Researcher: A tryptophan sits among the strands of this site, with arginines nearby. The target is a nucleoside triphosphate pyrophosphohydrolase from Halolamina pelagica, or possibly one domain of it.

Target sequence: MPQLAFVGSSSTDDELLLVRRASDSGWELPGGRLEPGENPVPGLRREIDEETGLDVAVDEPVHTVAWRNDAGRDRFGVYYCCSTTDREVSLSAEHTTAEWTRPGVARRRLSDPQARGVERVMERSVSTL

Starting minibinder, 88 residues: DEPEIVLRIQDITLAYINEFKKKHKAKDTINVYRENGRAVVKVTIKSESEKVIKLLEDIAADVQSKFAIKDVKISRKGNVYVLILTLA

Modelled complex:
Amino acid sequence: MPQLAFVGSSSTDDELLLVRRASDSGWELPGGRLEPGENPVPGLRREIDEETGLDVAVDEPVHTVAWRNDAGRDRFGVYYCCSTTDREVSLSAEHTTAEWTRPGVARRRLSDPQARGVERVMERSVSTL
Amino acid sequence: DEPEIVLRIQDITLAYINEFKKKHKAKDTINVYRENGRAVVKVTIKSESEKVIKLLEDIAADVQSKFAIKDVKISRKGNVYVLILTLA
Repeated sequence: MPQLAFVGSSSTDDELLLVRRASDSGWELPGGRLEPGENPVPGLRREIDEETGLDVAVDEPVHTVAWRNDAGRDRFGVYYCCSTTDREVSLSAEHTTAEWTRPGVARRRLSDPQARGVERVMERSVSTL
Repeated sequence: DEPEIVLRIQDITLAYINEFKKKHKAKDTINVYRENGRAVVKVTIKSESEKVIKLLEDIAADVQSKFAIKDVKISRKGNVYVLILTLA
């Protein structure tokens, strides 16, 4: 089963980055699949750079999830907290919009399982305060 | 509410851009962020067609007719055109 890494990106203003797919206008967190033999942190950094042009620091994982996709294949994902100082996004053709927004808005835009990943990031922020 | 207004502005903008792309080659990105407590929608279009100016003017006019917009800025550098909409 391929291992997928997903990212809840964070910003200095307690905001997350969401991207909007060109194909179906659905919202998602930046991230993607690992390549064969690729470690999660380098792979996630690569995927975020490819999708958004951002260079991020990848922090510790905050959530894991398993699901079955539309083709009936089992999937596994790991959500990482990431941080960046650069907020200017350069999207690939897969996405039309990049939005920096507060976690509450992010949850409204996302569906599960990604909305749950945002909740886990919010729980970390509250416990730190 | 503001997050819904931002979505509607994105949808309006994409509808205009998609119509423009039927006749003109262009690459577009919409960046949404907050600045000084206000939502900002930044539309960036790279195209060899100077008709992008009118496209951005039409988007700005339509959005201003429907929503409270504090500021509109259109700029160009080479073949890159930028519209910045700051919500009231």

How do they meet?

Modeller: The binder's first helix lies against that tryptophan, Trp27, while its first strand pairs with the target strand from Thr96 to Trp100. All structures and binding changes here come from a computational model judging predicted interfaces, not from measurement. Each variant mutates the baseline, the best binder so far.

Researcher: What about Pro3 to Tyr and Leu14 to Ile in the first helix, with Thr29 to Val in the first strand?

Modeller: A large predicted loss, with no reliable placement on the target. In the baseline, Pro3 rests on target Val105 and hydrogen-bonds through its backbone to Arg109, while Leu14 and Thr29 touch target Thr96 and Leu91. Tyrosine may be too bulky, but the mutations can't be separated.

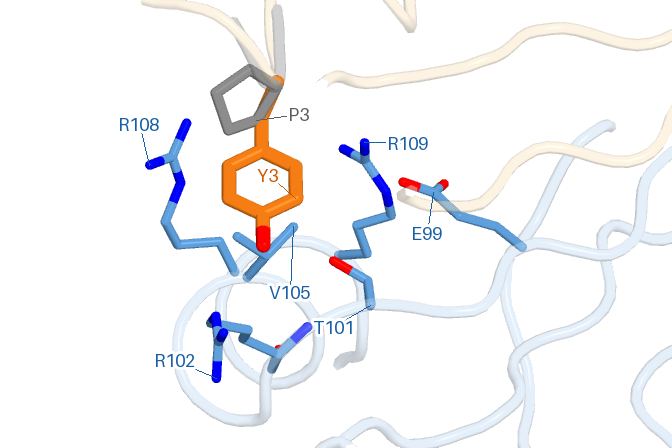
Pro3 to Tyr, overlaid on the baseline pose near target Val105, Arg108 and Arg109, with the old side chain gray, the new orange and target residues blue. Throughout, dashed lines are the polar contacts of just the one model drawn; the text counts only contacts that most of the models share.

Researcher: Gln10 to Trp in that helix, and Val32 to Ile in the strand?

Modeller: The pair is predicted to diminish binding sharply, leaving the pose uncertain. Gln10 lies against target Trp27 and hydrogen-bonds to Thr97; Val32 pairs its backbone with target Ala98 and Trp100 and touches Glu99. A large indole might crowd the space between helix and target.

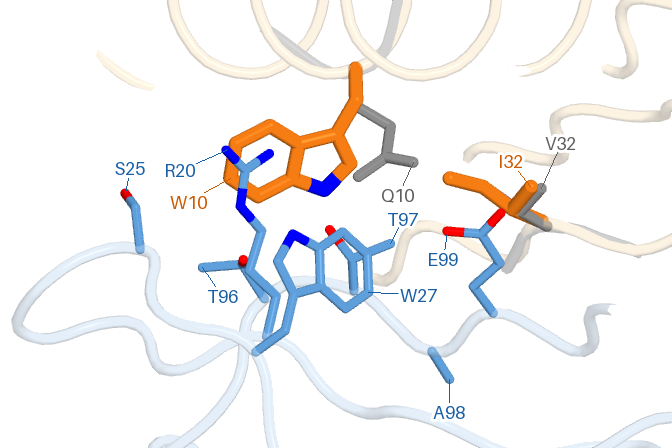
Gln10 to Trp and Val32 to Ile, overlaid on the baseline pose near target Trp27, Thr97 and Glu99.

Researcher: Thr29 to Leu and Asn31 to Tyr, both in the strand?

Modeller: Another large predicted loss, without a dependable pose. Thr29 contacts target Leu91, and Asn31 hydrogen-bonds to the backbone of target Val89. Both replacements are larger and may not fit against that loop.

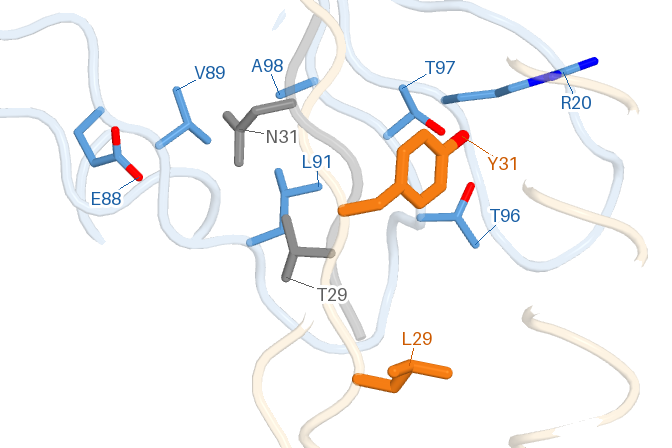
Asn31 to Tyr and Thr29 to Leu, overlaid on the baseline pose near target Val89 and Leu91.

Researcher: Asp62 to Ala, in the second helix?

Modeller: A predicted gain, so it enters the baseline. Neither residue contacts the target steadily. Alanine favors helices and might steady the fold, but the contacts offer no explanation.

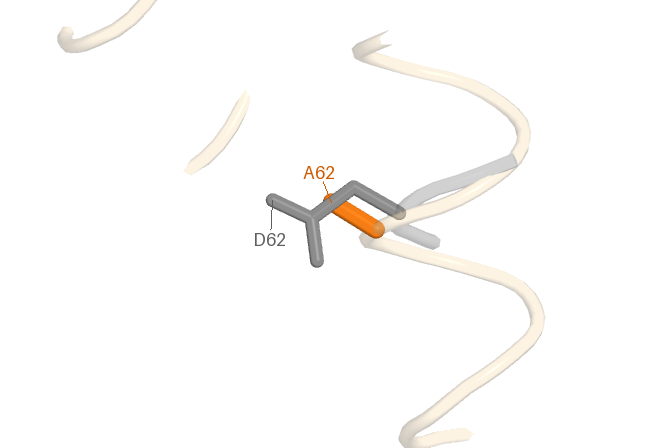
Asp62 to Ala, with no target residue close enough to draw.

Researcher: Asn31 to Leu with Val32 to Thr?

Modeller: Predicted binding drops steeply, and no convincing pose emerges. Leucine can't make Asn31's side-chain hydrogen bond, and threonine puts a hydroxyl where valine meets target Glu99. Either could matter.

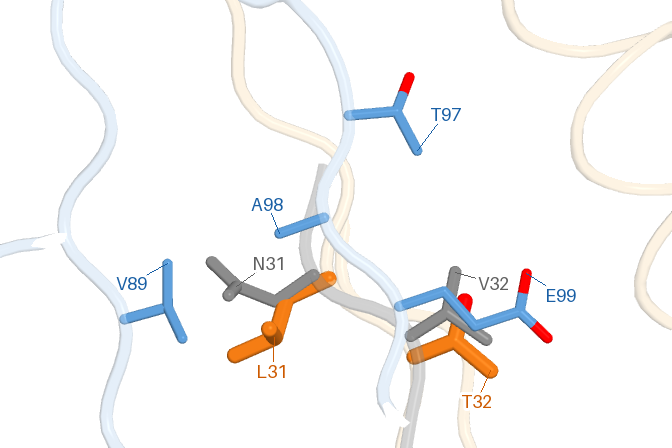
Val32 to Thr and Asn31 to Leu, near target Val89, Ala98 and Glu99.

Researcher: Leu7 to Lys in the first helix, Val32 to Ala, and Lys42 to Val in the second strand?

Modeller: A heavy predicted loss, with the placement unresolved. Leu7 nestles against target Trp27 and Arg109, where a positive charge may be repelled. Alanine offers target Glu99 less surface, and valine can't keep Lys42's salt bridge to target Glu88.

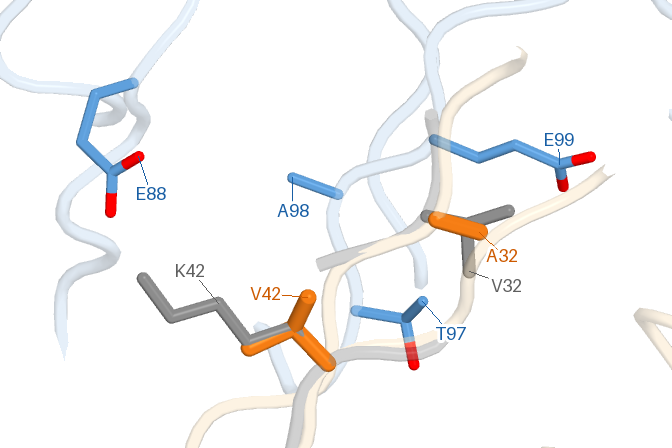
Val32 to Ala and Lys42 to Val, overlaid on the baseline pose near target Glu88 and Glu99.

Researcher: Lys70 to Ser, in the third strand?

Modeller: Predicted binding is essentially unchanged, and the baseline stays. Neither side chain has a lasting target contact.

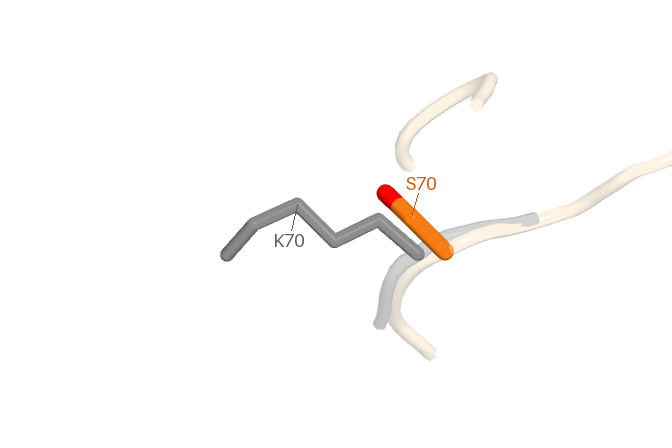
Lys70 to Ser, with no target residue within drawing range.

Researcher: Leu7 to Met alone?

Modeller: It is predicted to diminish binding greatly, with no trustworthy pose. Methionine is hydrophobic too, but longer and unbranched, so it may not reproduce leucine's fit against target Trp27 and Arg109 in these surroundings.

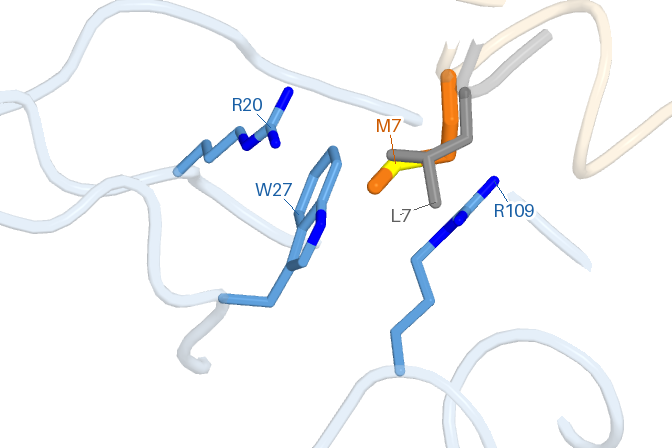
Leu7 to Met, beside target Arg20, Trp27 and Arg109.

Researcher: Pro3 to Met, Gln10 to Glu, and Ile30 to Phe in the first strand?

Modeller: A large predicted loss, again without a settled pose. Ile30 pairs its backbone with target Thr96 and Ala98 and leans on Thr97, where a ring may not fit. Glutamate also lacks Gln10's hydrogen-bond donor, and Pro3's ring no longer meets target Val105.

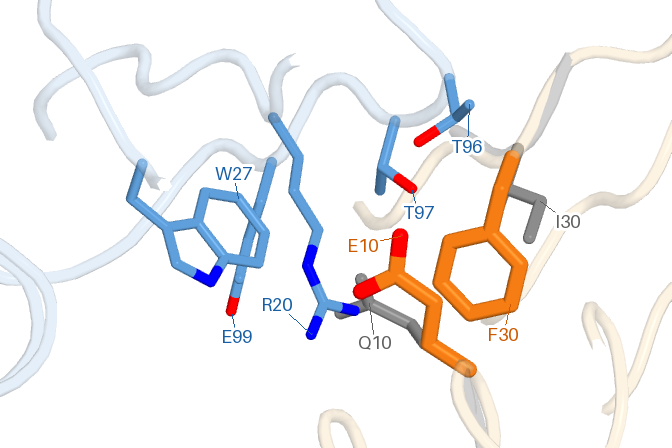
Gln10 to Glu and Ile30 to Phe, overlaid on the baseline pose near target Trp27, Thr96 and Thr97.

Researcher: Leu14 to Met with Val32 to Ile?

Modeller: These are predicted to boost binding, and both carry forward. Met14 still touches target Thr96. Ile32 keeps the strand pairing and Glu99 contact while also reaching target Thr97, plausibly through its extra carbon. Binder Gln10 trades contact with target Trp27 for Arg20. The earlier loss with Ile32 therefore probably owes more to Trp10.

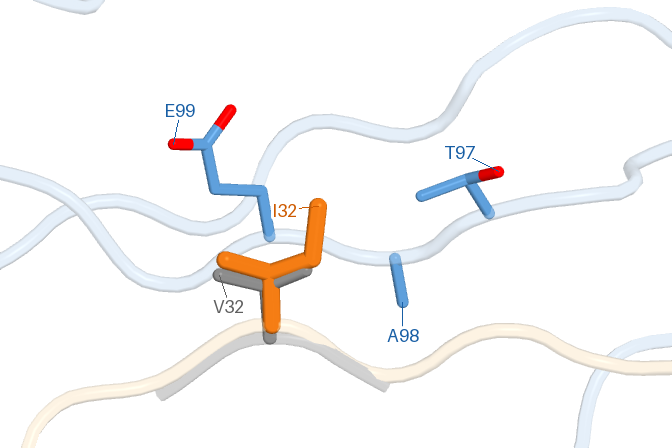
Val32 to Ile, beside target Thr97, Ala98 and Glu99.

Researcher: Met14 back to Leu, Asn31 to Leu, and Asp58 to Lys in the second helix?

Modeller: A predicted gain, giving a new baseline. Asn31 only grazes target Val89 and Ala98 by now, whereas leucine settles against both, as suits those nonpolar side chains. Leu14 keeps the target Thr96 contact, and position 58 has no steady one. Leu31 is the likeliest contributor, though it isn't isolated.

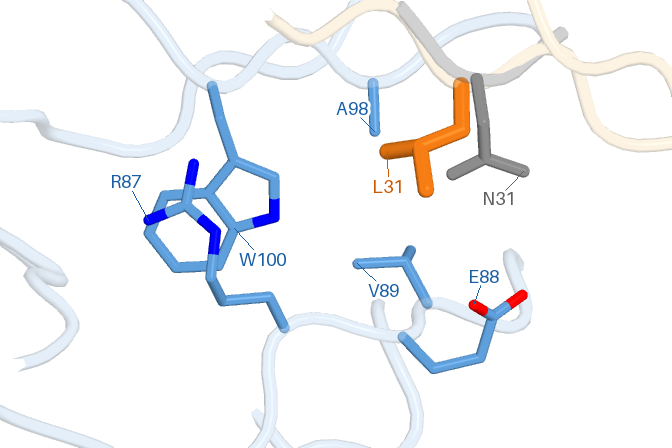
Asn31 to Leu, near target Val89, Ala98 and Trp100.

Researcher: Glu4 to Asp in the first helix, Leu7 to Met, and Ile32 to Thr?

Modeller: That brings a predicted loss. The shorter Asp4 drops Glu4's salt bridge to target Arg108, and Met7 keeps target Arg109 but loses Trp27. Thr32 retains the backbone pairing without the packing on target Thr97 and Glu99, suggesting that pairing alone isn't enough. Binder Gln10 also shifts from target Arg20 toward Trp27, its hydrogen bond moving from Thr97 to Glu99.

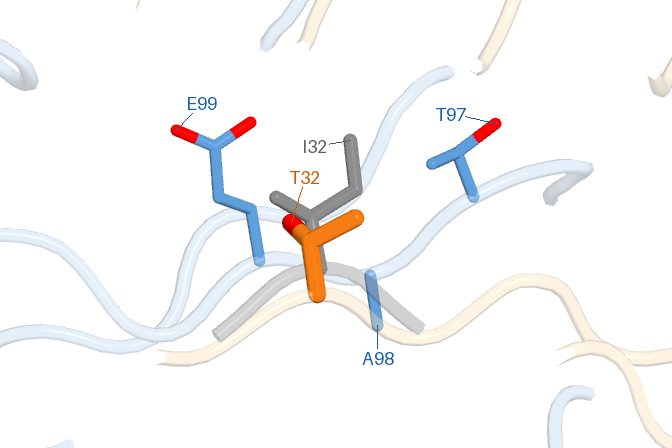
Ile32 to Thr, beside target Thr97, Ala98 and Glu99.

Researcher: Leu7 to Met, Gln10 to Ala, and Asn36 to Gly in a loop?

Modeller: Together they are predicted to boost binding, and all join the baseline. Met7 touches target Arg20 as well as Trp27 and Arg109. Ala10 gives up glutamine's hydrogen bonds to target Arg20 and Thr97, and merely brushes Thr97. Shrinking it may make room for methionine, which fares poorly in both variants retaining Gln10. Position 36 has no steady target contact. Elsewhere, binder Pro3 reaches target Arg108, binder Lys27 hydrogen-bonds to target Ser90, and binder Thr29 meets target Val89.

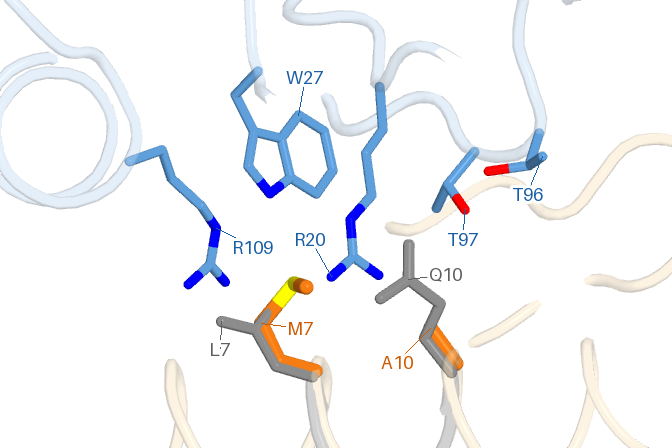
Leu7 to Met and Gln10 to Ala, near target Arg20, Trp27, Thr97 and Arg109.

Researcher: Thr29 to Pro, Ile32 to Leu and Arg34 to Asn, along the first strand?

Modeller: The predicted loss is large, and the pose is indeterminate. Thr29 sits against target Val89 and Leu91, hydrogen-bonding to the latter's backbone. Proline has neither its hydroxyl nor a backbone NH, and leucine favors strands less than isoleucine does. Arg34 only skims target Glu15.

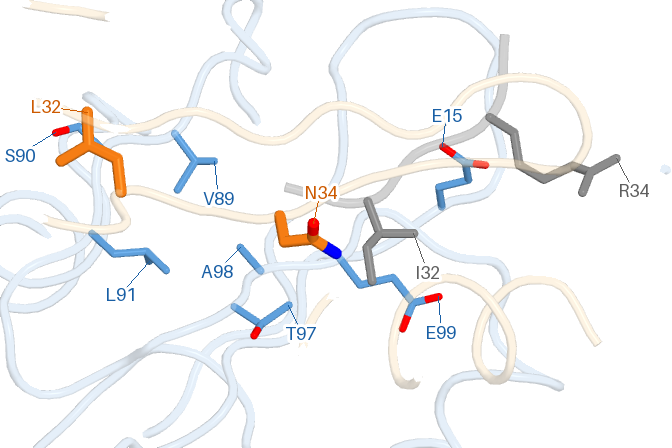
Ile32 to Leu and Arg34 to Asn, overlaid on the baseline pose near target Glu15, Thr97 and Glu99.

Researcher: Leu31 to Lys?

Modeller: On its own it causes a steep predicted loss, leaving no credible pose. Leucine covers target Val89 and Ala98, and a charge probably sits badly on that nonpolar patch.

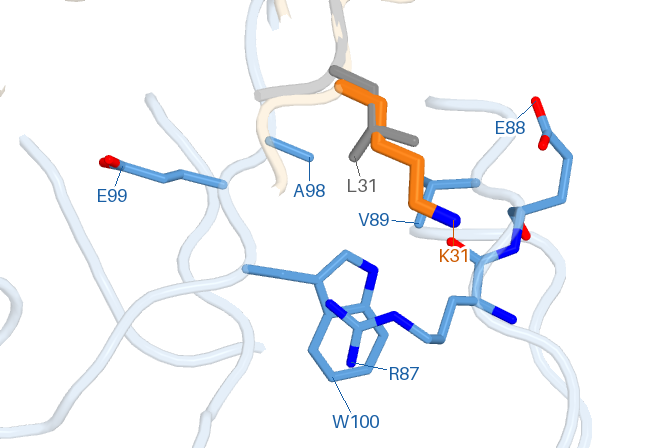
Leu31 to Lys, overlaid on the baseline pose near target Val89 and Ala98.

Researcher: Met7 to Phe with Ile30 to Asn?

Modeller: They are predicted to diminish binding severely, with the placement in doubt. A rigid ring may not fit among target Arg20, Trp27 and Arg109. Asparagine, polar and less suited to strands, could weaken both the pairing and the packing on target Thr97.

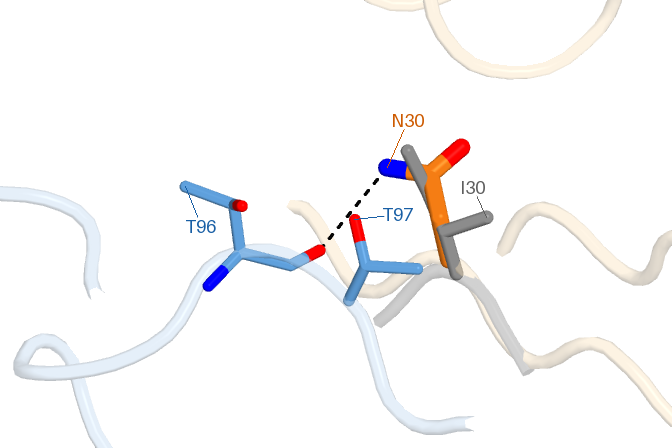
Ile30 to Asn, beside target Thr96 and Thr97.

Researcher: Asp11 to His, in the first helix?

Modeller: A large predicted loss, with no firm pose. Asp11 forms a salt bridge with target Arg20. Histidine lacks the negative charge, so that bridge appears important.

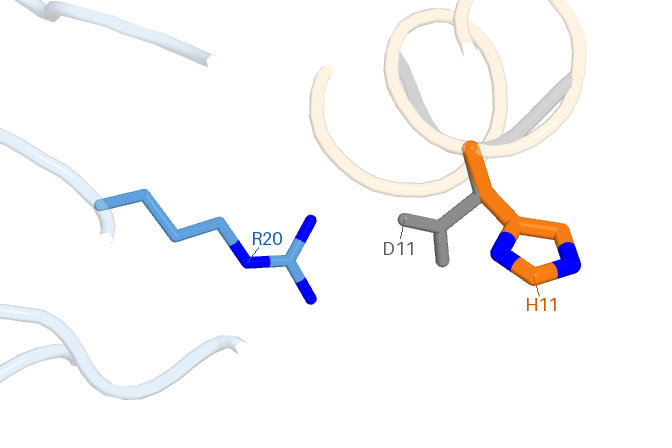
Asp11 to His, overlaid on the baseline pose beside target Arg20.

Researcher: Ala10 to Glu and Leu31 to Phe?

Modeller: Predicted binding falls far, and the pose is unclear. Glutamate may crowd the space beside target Thr97, and phenylalanine may be too large against target Val89 and Ala98. Neither is tested alone.

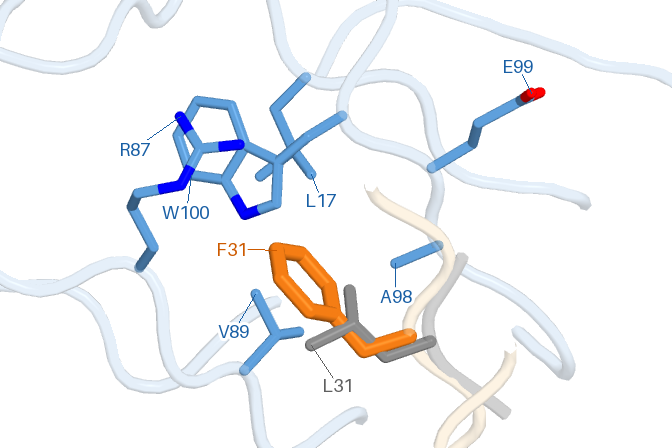
Leu31 to Phe, overlaid on the baseline pose near target Val89, Ala98 and Trp100.

Researcher: Which design comes out best?

Modeller: The baseline carrying Met7, Ala10, Leu31, Ile32, Gly36, Lys58 and Ala62. It shows a large predicted gain over the start, with a confidently modelled interface.

Final sequence: DEPEIVMRIADITLAYINEFKKKHKAKDTILIYREGGRAVVKVTIKSESEKVIKLLEKIAAAVQSKFAIKDVKISRKGNVYVLILTLA

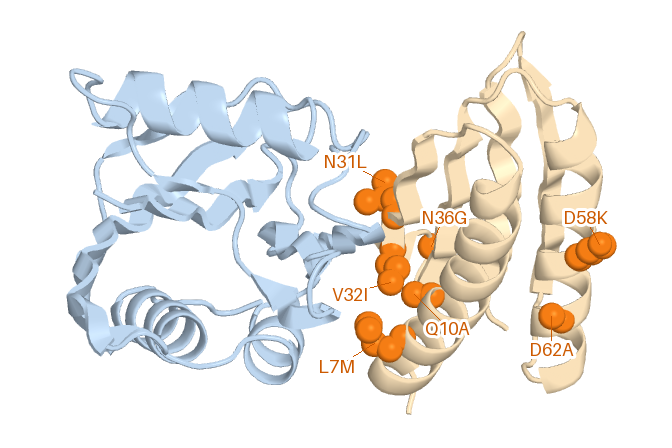
The final complex, with the target pale blue, the binder pale orange and side chains differing from the start as orange spheres.

Researcher: What does this target want from a binder?

Modeller: The predictions favor a strand paired with target Thr96, Ala98 and Trp100 through binder Ile30 and Ile32, whose branched hydrophobic side chains cover target Thr97 and Glu99. Binder Leu31 suits target Val89 and Ala98, with Thr29 against the target's Leu91 loop.

On the helix, they favor compact Pro3 by target Val105, Leu14 on target Thr96, and flexible Met7 on target Trp27, seemingly provided position 10 is small. Binder Asp11, Asp1 and Lys42 complement the charges of target Arg20, Arg108 and Glu88, respectively.

The clearest things to avoid are lysine at binder position 31 and losing the acid at 11. Aromatics at 3, 7, 10, 30 or 31, and threonine or alanine at 32, also accompany predicted losses, though only in combination with other mutations.